# Antibody mutations against a bacterial cytotoxic translational repressor

The target is the cytotoxic translational repressor of a bacterial toxin-antitoxin stability system.

Target sequence: MKWIIETTKKAGKQLNKLPESARLAYFTLAKEMELYGPYRTNWQHYGKLKNSDDCYHCHIVSGKPTYVVCWEIQDKKLKILEVYYVGTHENVPY

Starting antibody Fv, numbered sequentially along each chain: VH: EVQLVESGGGLVQPGGSLRLSCAASGLTISDFSMSWVRQAPGKGLEWVSVFSIGGNTYNADSVKGRFTISRDNSKNTLYLQMNSLRAEDTAVYYCARTLASNILDVWGQGTTVTVSS VL: DIQMTQSPSSLSASVGDRVTITCRASQSPISILNWYQQKPGKAPKLLIYANDYLASGVPSRFSGSGSGTDFTLTISSLQPEDFAIYYCQEAKLSSYVITFGPGTKVDIK

Predicted structure:
């Protein structure tokens, strides 16, 4: 029933550098994905990323700077996804 | 240091008007949604209004048509225009920064509005 | 609209006691629940967010649990400074409406 939220080493390091508002927003997003899955249409700028299977993103904090989270569905049957980017919009991997 | 400071409260007669201000420092209010929450004497918290990050506004049913939330980005200040005030509007009014999923993580100290004859 | 209830409405307990406060949402979908602490004469303070994450600076004796419509705030060992009113707060998905529970007053014997 619950999704397993995995985090790459890079994203884990990025989480440690977030300002408080972005960190609170990230963990809220992660809780929603854990309980209700990876399809977070209620988050700003949520969408599927081009050039990959099942990679998604959204904005967790708007402003200067804007913070973005990227995740990939690893296994739909096992309900596993992996967060691979948490950082500023300027440095997004897409 | 992030601070929100409310002002503009006071004593007003029923049917009167009052404008509350919430001055922000240490944050840029246009980067966040911002809310007004009130607390009547001896009562719980009641959400009043929100100015969303996208520029839309929403009011609780209890104040719809009477209260208007607004902001002035050049002054980094949130406002609540309160018209047609009633005794039940008597409360401490807090402004709060509203993060994604409606987390109210920073609160002001509040300003008191008393509506009495 | 979501209606929130809290139980108990008030309680008295001794320092060192384990205290449990419950919050229940109506049958409407609820995504995330937050908890606030309000000490006498002060503004509310974010205590727990997203069901079970502690806000910065909140002591580890506080914890949150639950999902769906039933949520619990626990204080594992009550301290004198925990005298306060505790409010749960929900955020409905795809809504800007914010609803608070009625509050639970915790008094120290």
């Amino acid at each position: 029933m619950k999704w397993i939220i995995e985090t790459t080493k890079k994203a884990g390091k990025q989480l440690n550098k977030l300002p408080e508002s972005a960190r609170l927003a990230y963990f809220t997003l992660a809780k929603e994905m854990e309980l209700y899955g990876p399809y977070r249409t209620n988050w700003q700028h949520y969408g599927k990323l081009k050039n990959s299977d099942d990679c998604y993103h959204c904005h967790i904090v708007s402003g200067k700077p804007t913070y973005v989270v990227c995740w990939e569905i690893q296994d739909k049957k096992l309900k596993i996804l992996e967060v691979y980017y948490v950082g500023t919009h300027e440095n997004v991997p897409y | 240091e992030v601070q929100l400071v409310e002002s503009g409260g006071g004593l007003v007669q029923p049917g009167g008007s009052l404008r509350l201000s919430c001055a922000a420092s240490g944050l840029t209010i246009s980067d966040f949604s911002m809310s007004w929450v009130r607390q009547a004497p001896g009562k719980g918290l009641e959400w009043v209004s929100v100015f969303s990050i996208g520029g839309n506004t929403y009011n609780a049913d209890s104040v719809k048509g009477r209260f208007t939330i607004s902001r002035d980005n050049s002054k980094n200040t949130l406002y609540l225009q309160m018209n047609s005030l009633r005794a039940e509007d008597t409360a401490v009014y807090y402004c709060a920064r509203t993060l994604a999923s409606n987390i109210l993580d920073v609160w002001g100290q509040g300003t008191t509005v008393t509506v009495s004859s | 609209d979501i209606q929130m209830t809290q139980s108990p409405s008030s309680l008295s307990a001794s320092v060192g006691d384990r205290v449990t406060i419950t919050c229940r949402a109506s049958q409407s979908p609820i995504s995330i629940l937050n908890w606030y602490q309000q000490k006498p004469g002060k503004a509310p303070k974010l205590l727990i967010y997203a069901n079970d994450y502690l806000a910065s600076g909140v002591p580890s004796r506080f914890s949150g649990s639950g999902s769906g419509t039933d949520f619990t705030l626990t204080i594992s060992s009550l301290q004198p400074e925990d005298f306060a009113i505790y409010y749960c707060q929900e955020a409905k998905l795809s809504s800007y409406v914010i609803t608070f529970g009625p509050g639970t007053k915790v008094d120290i014997k």

All structures and changes in binding described here come from computation, not experiment.

## 1. Light-chain S31R and I32N

In CDR-L1, Ser31 hydrogen-bonds to target Glu32, while Ile32 lies against target Thr28, Lys31 and Glu32. Mutating them to arginine and asparagine is expected to reduce affinity sharply. No reliable binding mode emerges. Arginine may crowd the site, or asparagine may poorly replace a nonpolar contact.

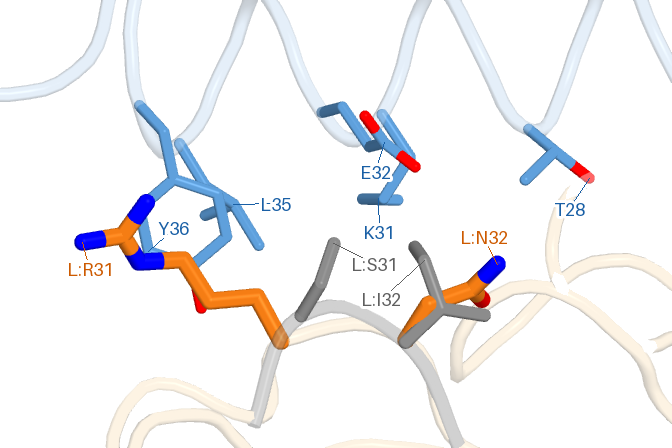
Light-chain S31R and I32N overlaid on the parent pose near target Thr28, Lys31 and Glu32, with old side chains gray, new ones orange and target residues blue. Here and below, any dashes link polar atoms that lie close in one sampled model; a bond that most other predictions lack is treated as absent in the text.

## 2. Heavy-chain N102T

Asn102, in CDR-H3, has no stable contact with the target. Threonine here is expected to enhance affinity, and the mutant becomes the parent sequence.

Thr102 only grazes target Thr28, but heavy-chain Ala100 now meets that residue and light-chain Ser56 reaches target Glu20. Heavy-chain Ser101 loses its hydrogen bond to target Glu32, and the contacts of heavy-chain Ile103 with target Thr28 and light-chain Tyr53 with target Lys31 lapse. The β-branched threonine may act by reshaping the loop.

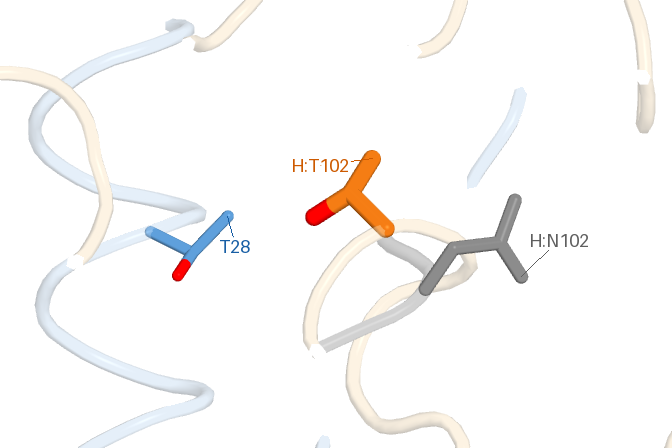
Heavy-chain N102T beside target Thr28.

## 3. Heavy-chain I103Y and light-chain N51G

Heavy-chain Ile103 rests on target Leu24, and light-chain Asn51, in CDR-L2, brushes target Lys31 and Leu35. With tyrosine and glycine in their places, affinity is expected to fall steeply. The complex cannot be modelled with confidence; the ring may be too large beside the target helix, or glycine may loosen CDR-L2.

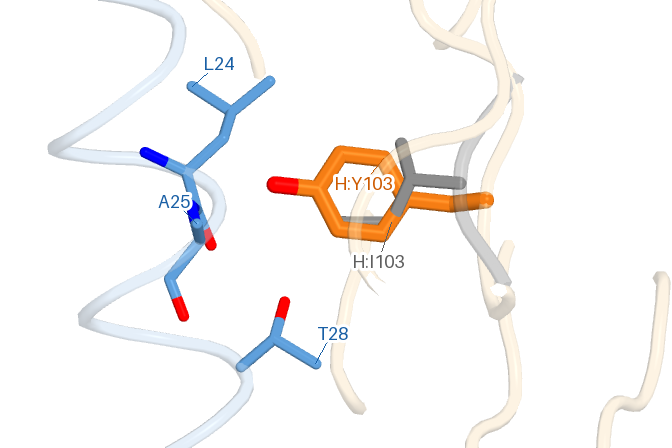
Heavy-chain I103Y overlaid on the parent pose near target Leu24, Ala25 and Thr28.

## 4. Light-chain I32W

Ile32 sits against target Lys31 and Glu32 in the parent sequence. Tryptophan is expected to reduce affinity greatly, and yields no dependable pose. Since both residues are hydrophobic, the likely difficulty is fitting a rigid indole into a space suited to isoleucine.

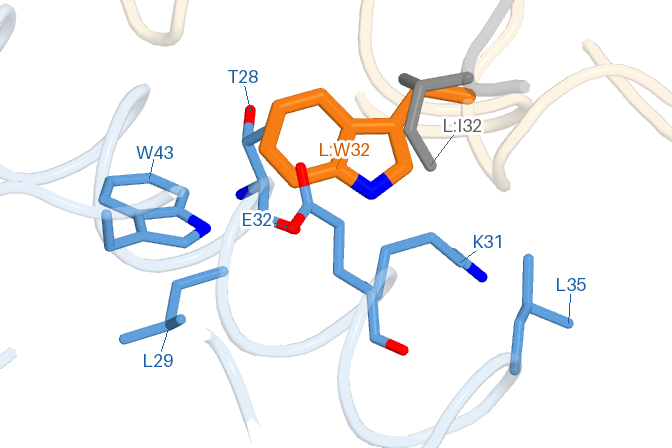
Light-chain I32W overlaid on the parent pose near target Thr28, Lys31, Glu32 and Leu35.

## 5. Light-chain S56Q

Ser56, in CDR-L2, touches target Glu20. Glutamine is expected to leave affinity essentially unchanged, so serine stays. Gln56 keeps the contact and adds a backbone hydrogen bond to the same glutamate, while heavy-chain Asp105 meets target Leu24. This position may be exposed enough that extra polar contacts merely replace interactions with water.

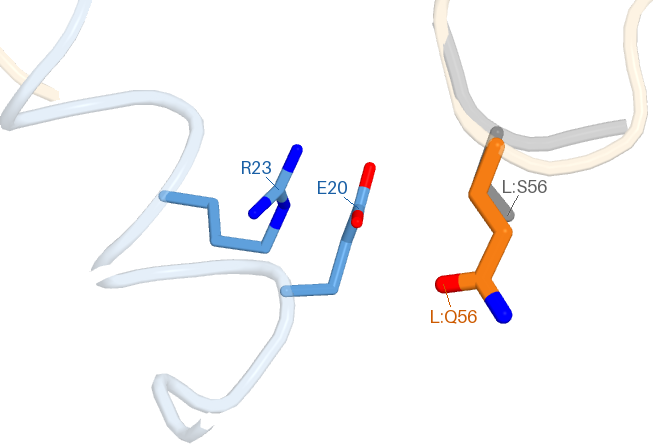
Light-chain S56Q near target Glu20 and Arg23.

## 6. Light-chain D52L, Y53H and L93R

Asp52 forms a salt bridge with target Lys31, Tyr53 lies against target Phe27, and Leu93 in CDR-L3 contacts target Glu32 and Tyr36. Together, the mutations are expected to reduce affinity severely, with no credible complex predicted. Leucine cannot pair with the lysine's charge, and the other two changes make packing residues more polar; any could contribute.

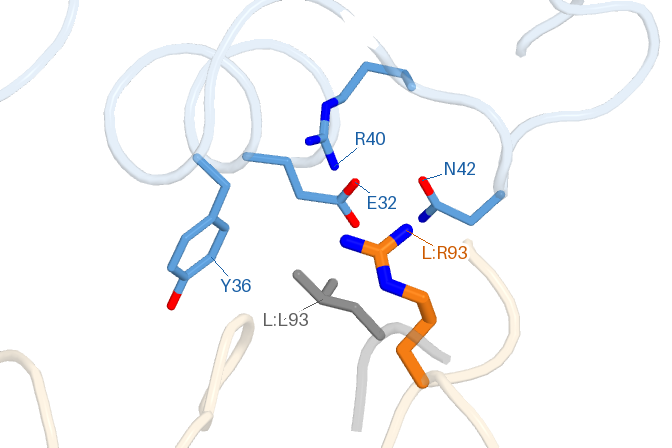
Light-chain L93R overlaid on the parent pose near target Glu32, Tyr36, Arg40 and Asn42.

## 7. Light-chain Y49R

Tyr49 is a framework residue that covers target Leu24. A large reduction in affinity is expected with arginine, and the mutant finds no convincing pose. A flexible, charged side chain is probably a poor substitute for a flat ring against this hydrophobic patch.

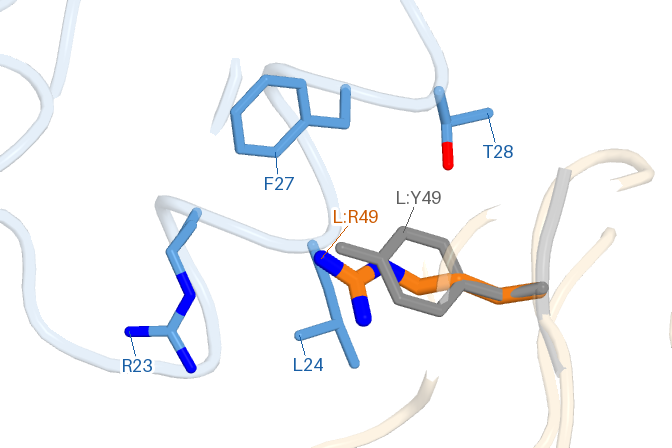
Light-chain Y49R overlaid on the parent pose near target Arg23, Leu24 and Phe27.

## 8. Light-chain P29I, S56H and L93R

Pro29, in CDR-L1, skims target Tyr36, Ser56 contacts target Glu20, and Leu93 meets target Glu32 and Tyr36. This mutant is expected to reduce affinity substantially.

Ile29 and His56 touch their partners only lightly, and Arg93 shifts to target Trp43. In the heavy chain, Ala100 gains target Ala25, but Asp31 loses target Ser62 and Ile53 loses target Gln44. These distant losses suggest that the antibody sits differently, although no single mutation can be blamed.

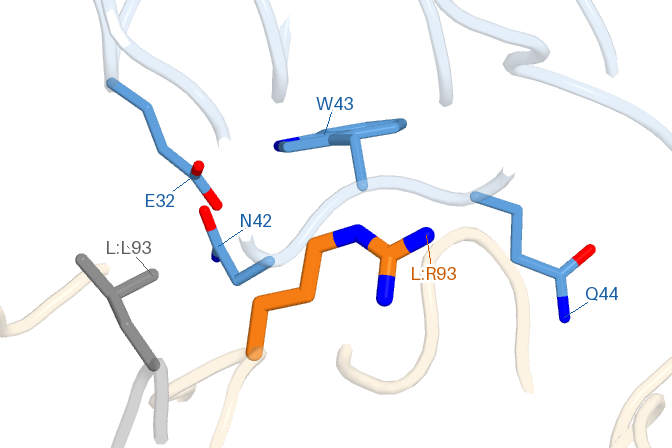
Light-chain L93R near target Glu32, Asn42 and Trp43, with the parent overlaid on the mutant pose.

## 9. Heavy-chain G54E and R97Y, light-chain N51L

All three original residues make marginal contacts: heavy-chain Gly54 (CDR-H2) with target Gln44, heavy-chain Arg97 (CDR-H3) with target Ser21, and light-chain Asn51 with target Lys31 and Leu35. Their replacement is expected to reduce affinity markedly.

Glu54 settles against target Gln44, and light-chain Leu51 and Tyr53 against target Lys31. Tyr97 has no lasting partner, and light-chain Ser56 leaves target Glu20. These contacts do not readily explain the outcome.

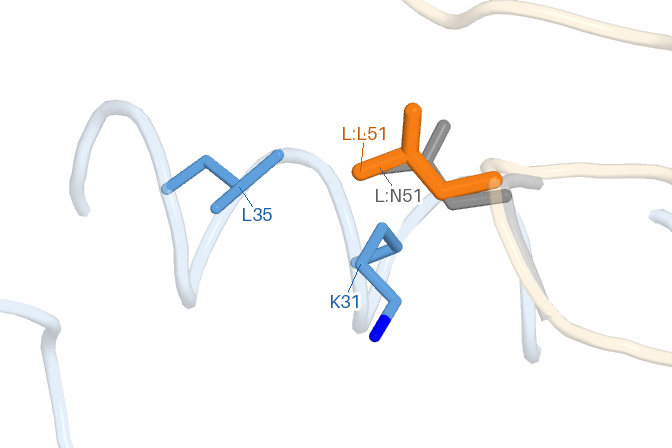
Light-chain N51L near target Lys31 and Leu35.

## 10. Heavy-chain R97T

Here Arg97, with its faint contact to target Ser21, is mutated alone. Affinity is expected to drop sharply. Thr97 makes no persistent target contact, and light-chain Tyr53 gains target Lys31, neither of which accounts for so large a loss. Arginine may instead support the base of CDR-H3, which would also fit the result with tyrosine.

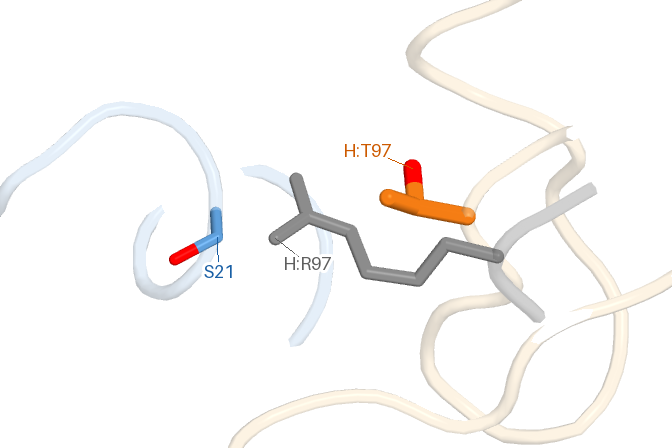
Heavy-chain R97T near target Ser21.

## 11. Light-chain P29I and Y49L

Pro29 lies at the fringe of target Tyr36, and Tyr49 against target Leu24. The pair of mutations is expected to reduce affinity. Leu49 still contacts target Leu24, but Ile29 has no consistent partner and light-chain Ser56 loses target Glu20. Leucine may preserve only part of the ring's hydrophobic role, or CDR-L1 may need proline's rigidity.

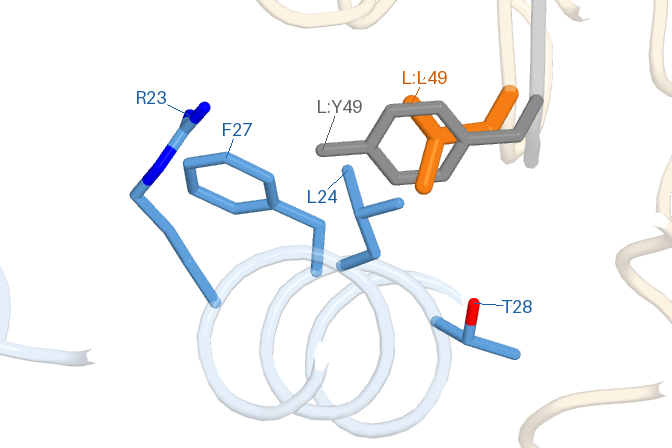
Light-chain Y49L near target Arg23, Leu24 and Phe27.

## 12. Heavy-chain G54N and L99Y, light-chain S31T

Heavy-chain Leu99, in CDR-H3, nestles against target Ser21 and Leu24. Heavy-chain Gly54 grazes target Gln44, as light-chain Ser31 does target Tyr36. The mutant is expected to reduce affinity greatly, and its placement is uncertain. Each mutation adds bulk, with crowding by Tyr99 a plausible but unisolated cause.

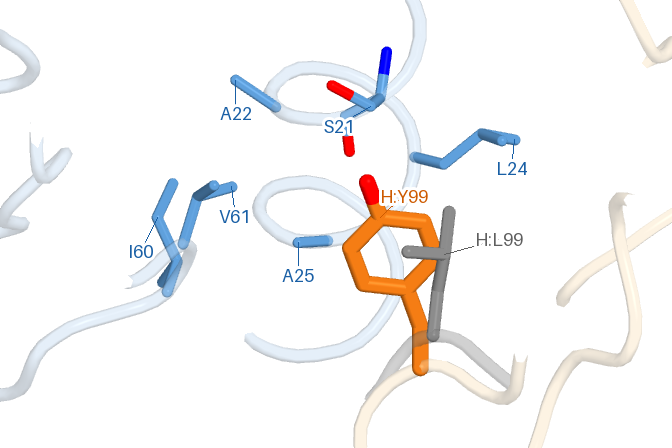
Heavy-chain L99Y near target Ser21, Leu24, Ala25 and Val61.

## 13. Heavy-chain S101Q and light-chain Y53M

Heavy-chain Ser101 now lacks a regular target partner, while light-chain Tyr53 adjoins target Phe27. Glutamine and methionine together are expected to enhance affinity, and both enter the parent sequence.

Gln101 just reaches target Asn42, and Met53 maintains the contact with target Phe27. Heavy-chain Asp105 meets target Leu24, and light-chain Ser56 gains a backbone hydrogen bond to target Glu20. Glutamine's reach or methionine's pliable nonpolar chain could be responsible.

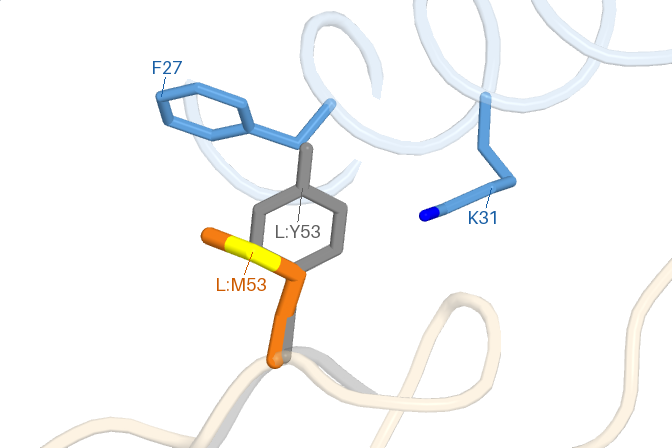
Light-chain Y53M near target Phe27 and Lys31.

## 14. Heavy-chain I103T, light-chain M53Y and V97P

Heavy-chain Ile103 contacts target Leu24 and light-chain Met53 contacts target Phe27; light-chain Val97, in CDR-L3, has no firm partner. Little change in affinity is expected, and the parent sequence is retained.

Thr103 and Tyr53 keep those contacts, and Pro97 adds none. In the light chain, Asn51 gains target Lys31, while Leu93 and Ser94 form backbone hydrogen bonds to target Asn42 and Glu32, respectively. Light-chain Tyr49 and Leu93 lose their packing with target Phe27 and Glu32, and heavy-chain Asp105 leaves target Leu24. Gains and losses may cancel.

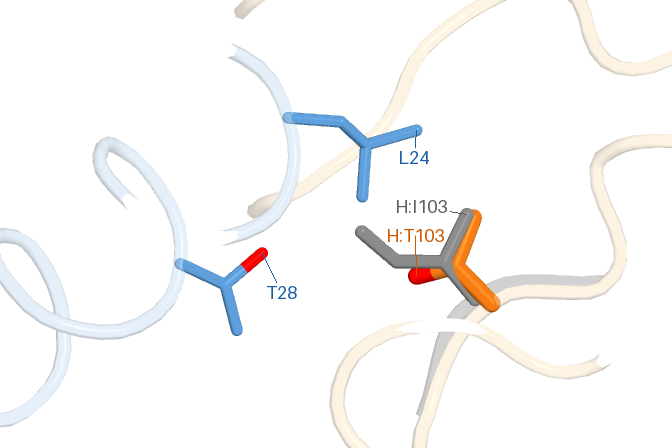
Heavy-chain I103T near target Leu24 and Thr28.

## 15. Heavy-chain I103V, light-chain Y49M and S56T

Heavy-chain Ile103 and light-chain Tyr49 share target Leu24, the tyrosine also covering target Phe27. Light-chain Ser56 touches target Glu20 and forms a backbone hydrogen bond with it. These mutations are expected to reduce affinity severely, leaving no trustworthy pose. Removal of the ring is a reasonable suspect, given the earlier losses at position 49, though it is not separated from the other changes.

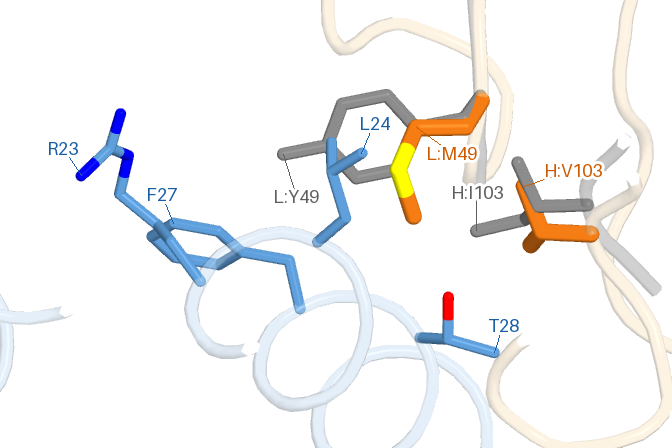
Light-chain Y49M and heavy-chain I103V near target Leu24, Phe27 and Thr28.

## 16. Light-chain I32K and N51E

Ile32 abuts target Lys31 and Glu32, and Asn51 lightly touches target Lys31 and Leu35. Introducing the two charges is expected to reduce affinity considerably. No well-defined complex results, despite the opposite charges nearby on the target. As with asparagine and tryptophan, the loss is consistent with position 32 needing a compact nonpolar side chain, though Glu51 may also contribute.

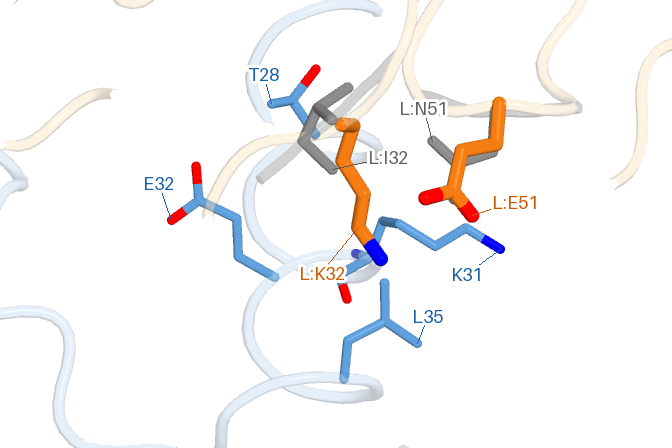
Light-chain I32K and N51E overlaid on the parent pose near target Lys31, Glu32 and Leu35.

## 17. Heavy-chain I103T, light-chain I30P and M53Y

Light-chain Ile30, in CDR-L1, makes a backbone hydrogen bond to target Tyr36. Heavy-chain Ile103 and light-chain Met53 contact target Leu24 and Phe27, respectively. The combination is expected to enhance affinity and is adopted as the parent sequence.

Pro30 lies against target Tyr36, Thr103 keeps target Leu24, and Tyr53 spans target Phe27 and Lys31. Light-chain Ala50 gains target Thr28, light-chain Ser56 trades its backbone hydrogen bond to target Glu20 for one through its side chain, and heavy-chain Asp105 loses target Leu24. Mutant 14 differs only in carrying V97P instead of I30P, so either Pro30 helps, perhaps by stiffening the loop against the aromatic ring, or Pro97 masked a benefit of the shared mutations.

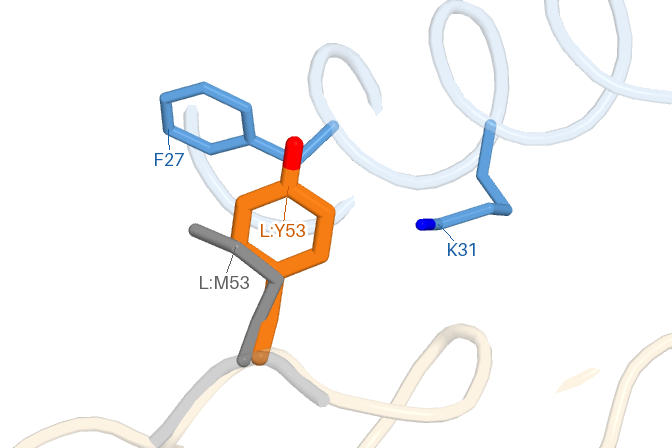
Light-chain M53Y near target Phe27 and Lys31.

## 18. Heavy-chain D31N and D105W, light-chain A50Y

Heavy-chain Asp31, in CDR-H1, contacts target Ser62 and Gly63, and heavy-chain Asp105 skirts target Leu24. Light-chain Ala50 fits against target Thr28 and Lys31. A large reduction in affinity is expected, and no secure pose is found. Tyrosine may not fit where alanine approaches the helix so closely, but the bulky tryptophan or the removal of two negative charges could also matter.

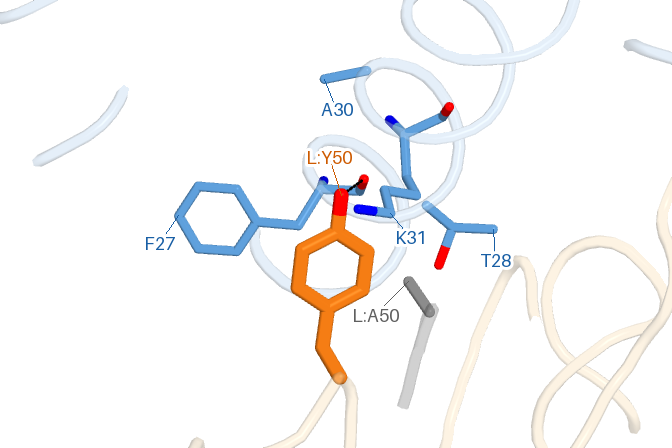
Light-chain A50Y near target Phe27, Thr28 and Lys31.

## The preferred design and the target's requirements

Mutant 17 is the best design overall, with a confidently modelled interface and an expected affinity far above that of the starting antibody. It carries heavy-chain S101Q, N102T and I103T and light-chain I30P.

Final sequence: VH: EVQLVESGGGLVQPGGSLRLSCAASGLTISDFSMSWVRQAPGKGLEWVSVFSIGGNTYNADSVKGRFTISRDNSKNTLYLQMNSLRAEDTAVYYCARTLAQTTLDVWGQGTTVTVSS VL: DIQMTQSPSSLSASVGDRVTITCRASQSPPSILNWYQQKPGKAPKLLIYANDYLASGVPSRFSGSGSGTDFTLTISSLQPEDFAIYYCQEAKLSSYVITFGPGTKVDIK

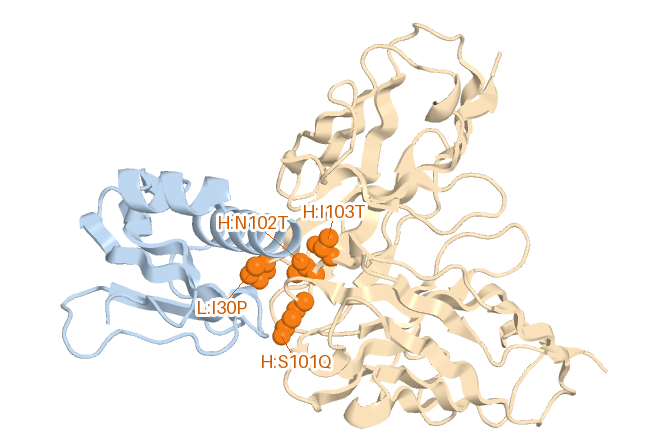
The final complex, with the target pale blue, the antibody pale orange and side chains that differ from the start as orange spheres.

The predictions favor close, largely nonpolar coverage of the target helix bearing Leu24, Phe27, Thr28 and Lys31. In the light chain, this means an aromatic Tyr49, tyrosine or methionine at 53, a small Ala50, and an acidic Asp52 to pair with target Lys31. Light-chain Pro30 and Leu93 meet target Tyr36, and a polar residue at light-chain 56 suits target Glu20.

In the heavy chain, Leu99 and a modest β-branched residue at 103 cover target Leu24, Ala100 fits against target Thr28 and Trp43, and Asp31, Phe32 and Ile53 extend the interface to target Val61 through Gly63 and Gln44. Heavy-chain Thr102 and Arg97 are favored despite their slight contacts, probably for loop shape.

The clearest changes to avoid, each tested alone, are tryptophan for light-chain Ile32, arginine for light-chain Tyr49 and threonine for heavy-chain Arg97. The combined mutants argue more tentatively against placing large rings or new charges at closely packed positions.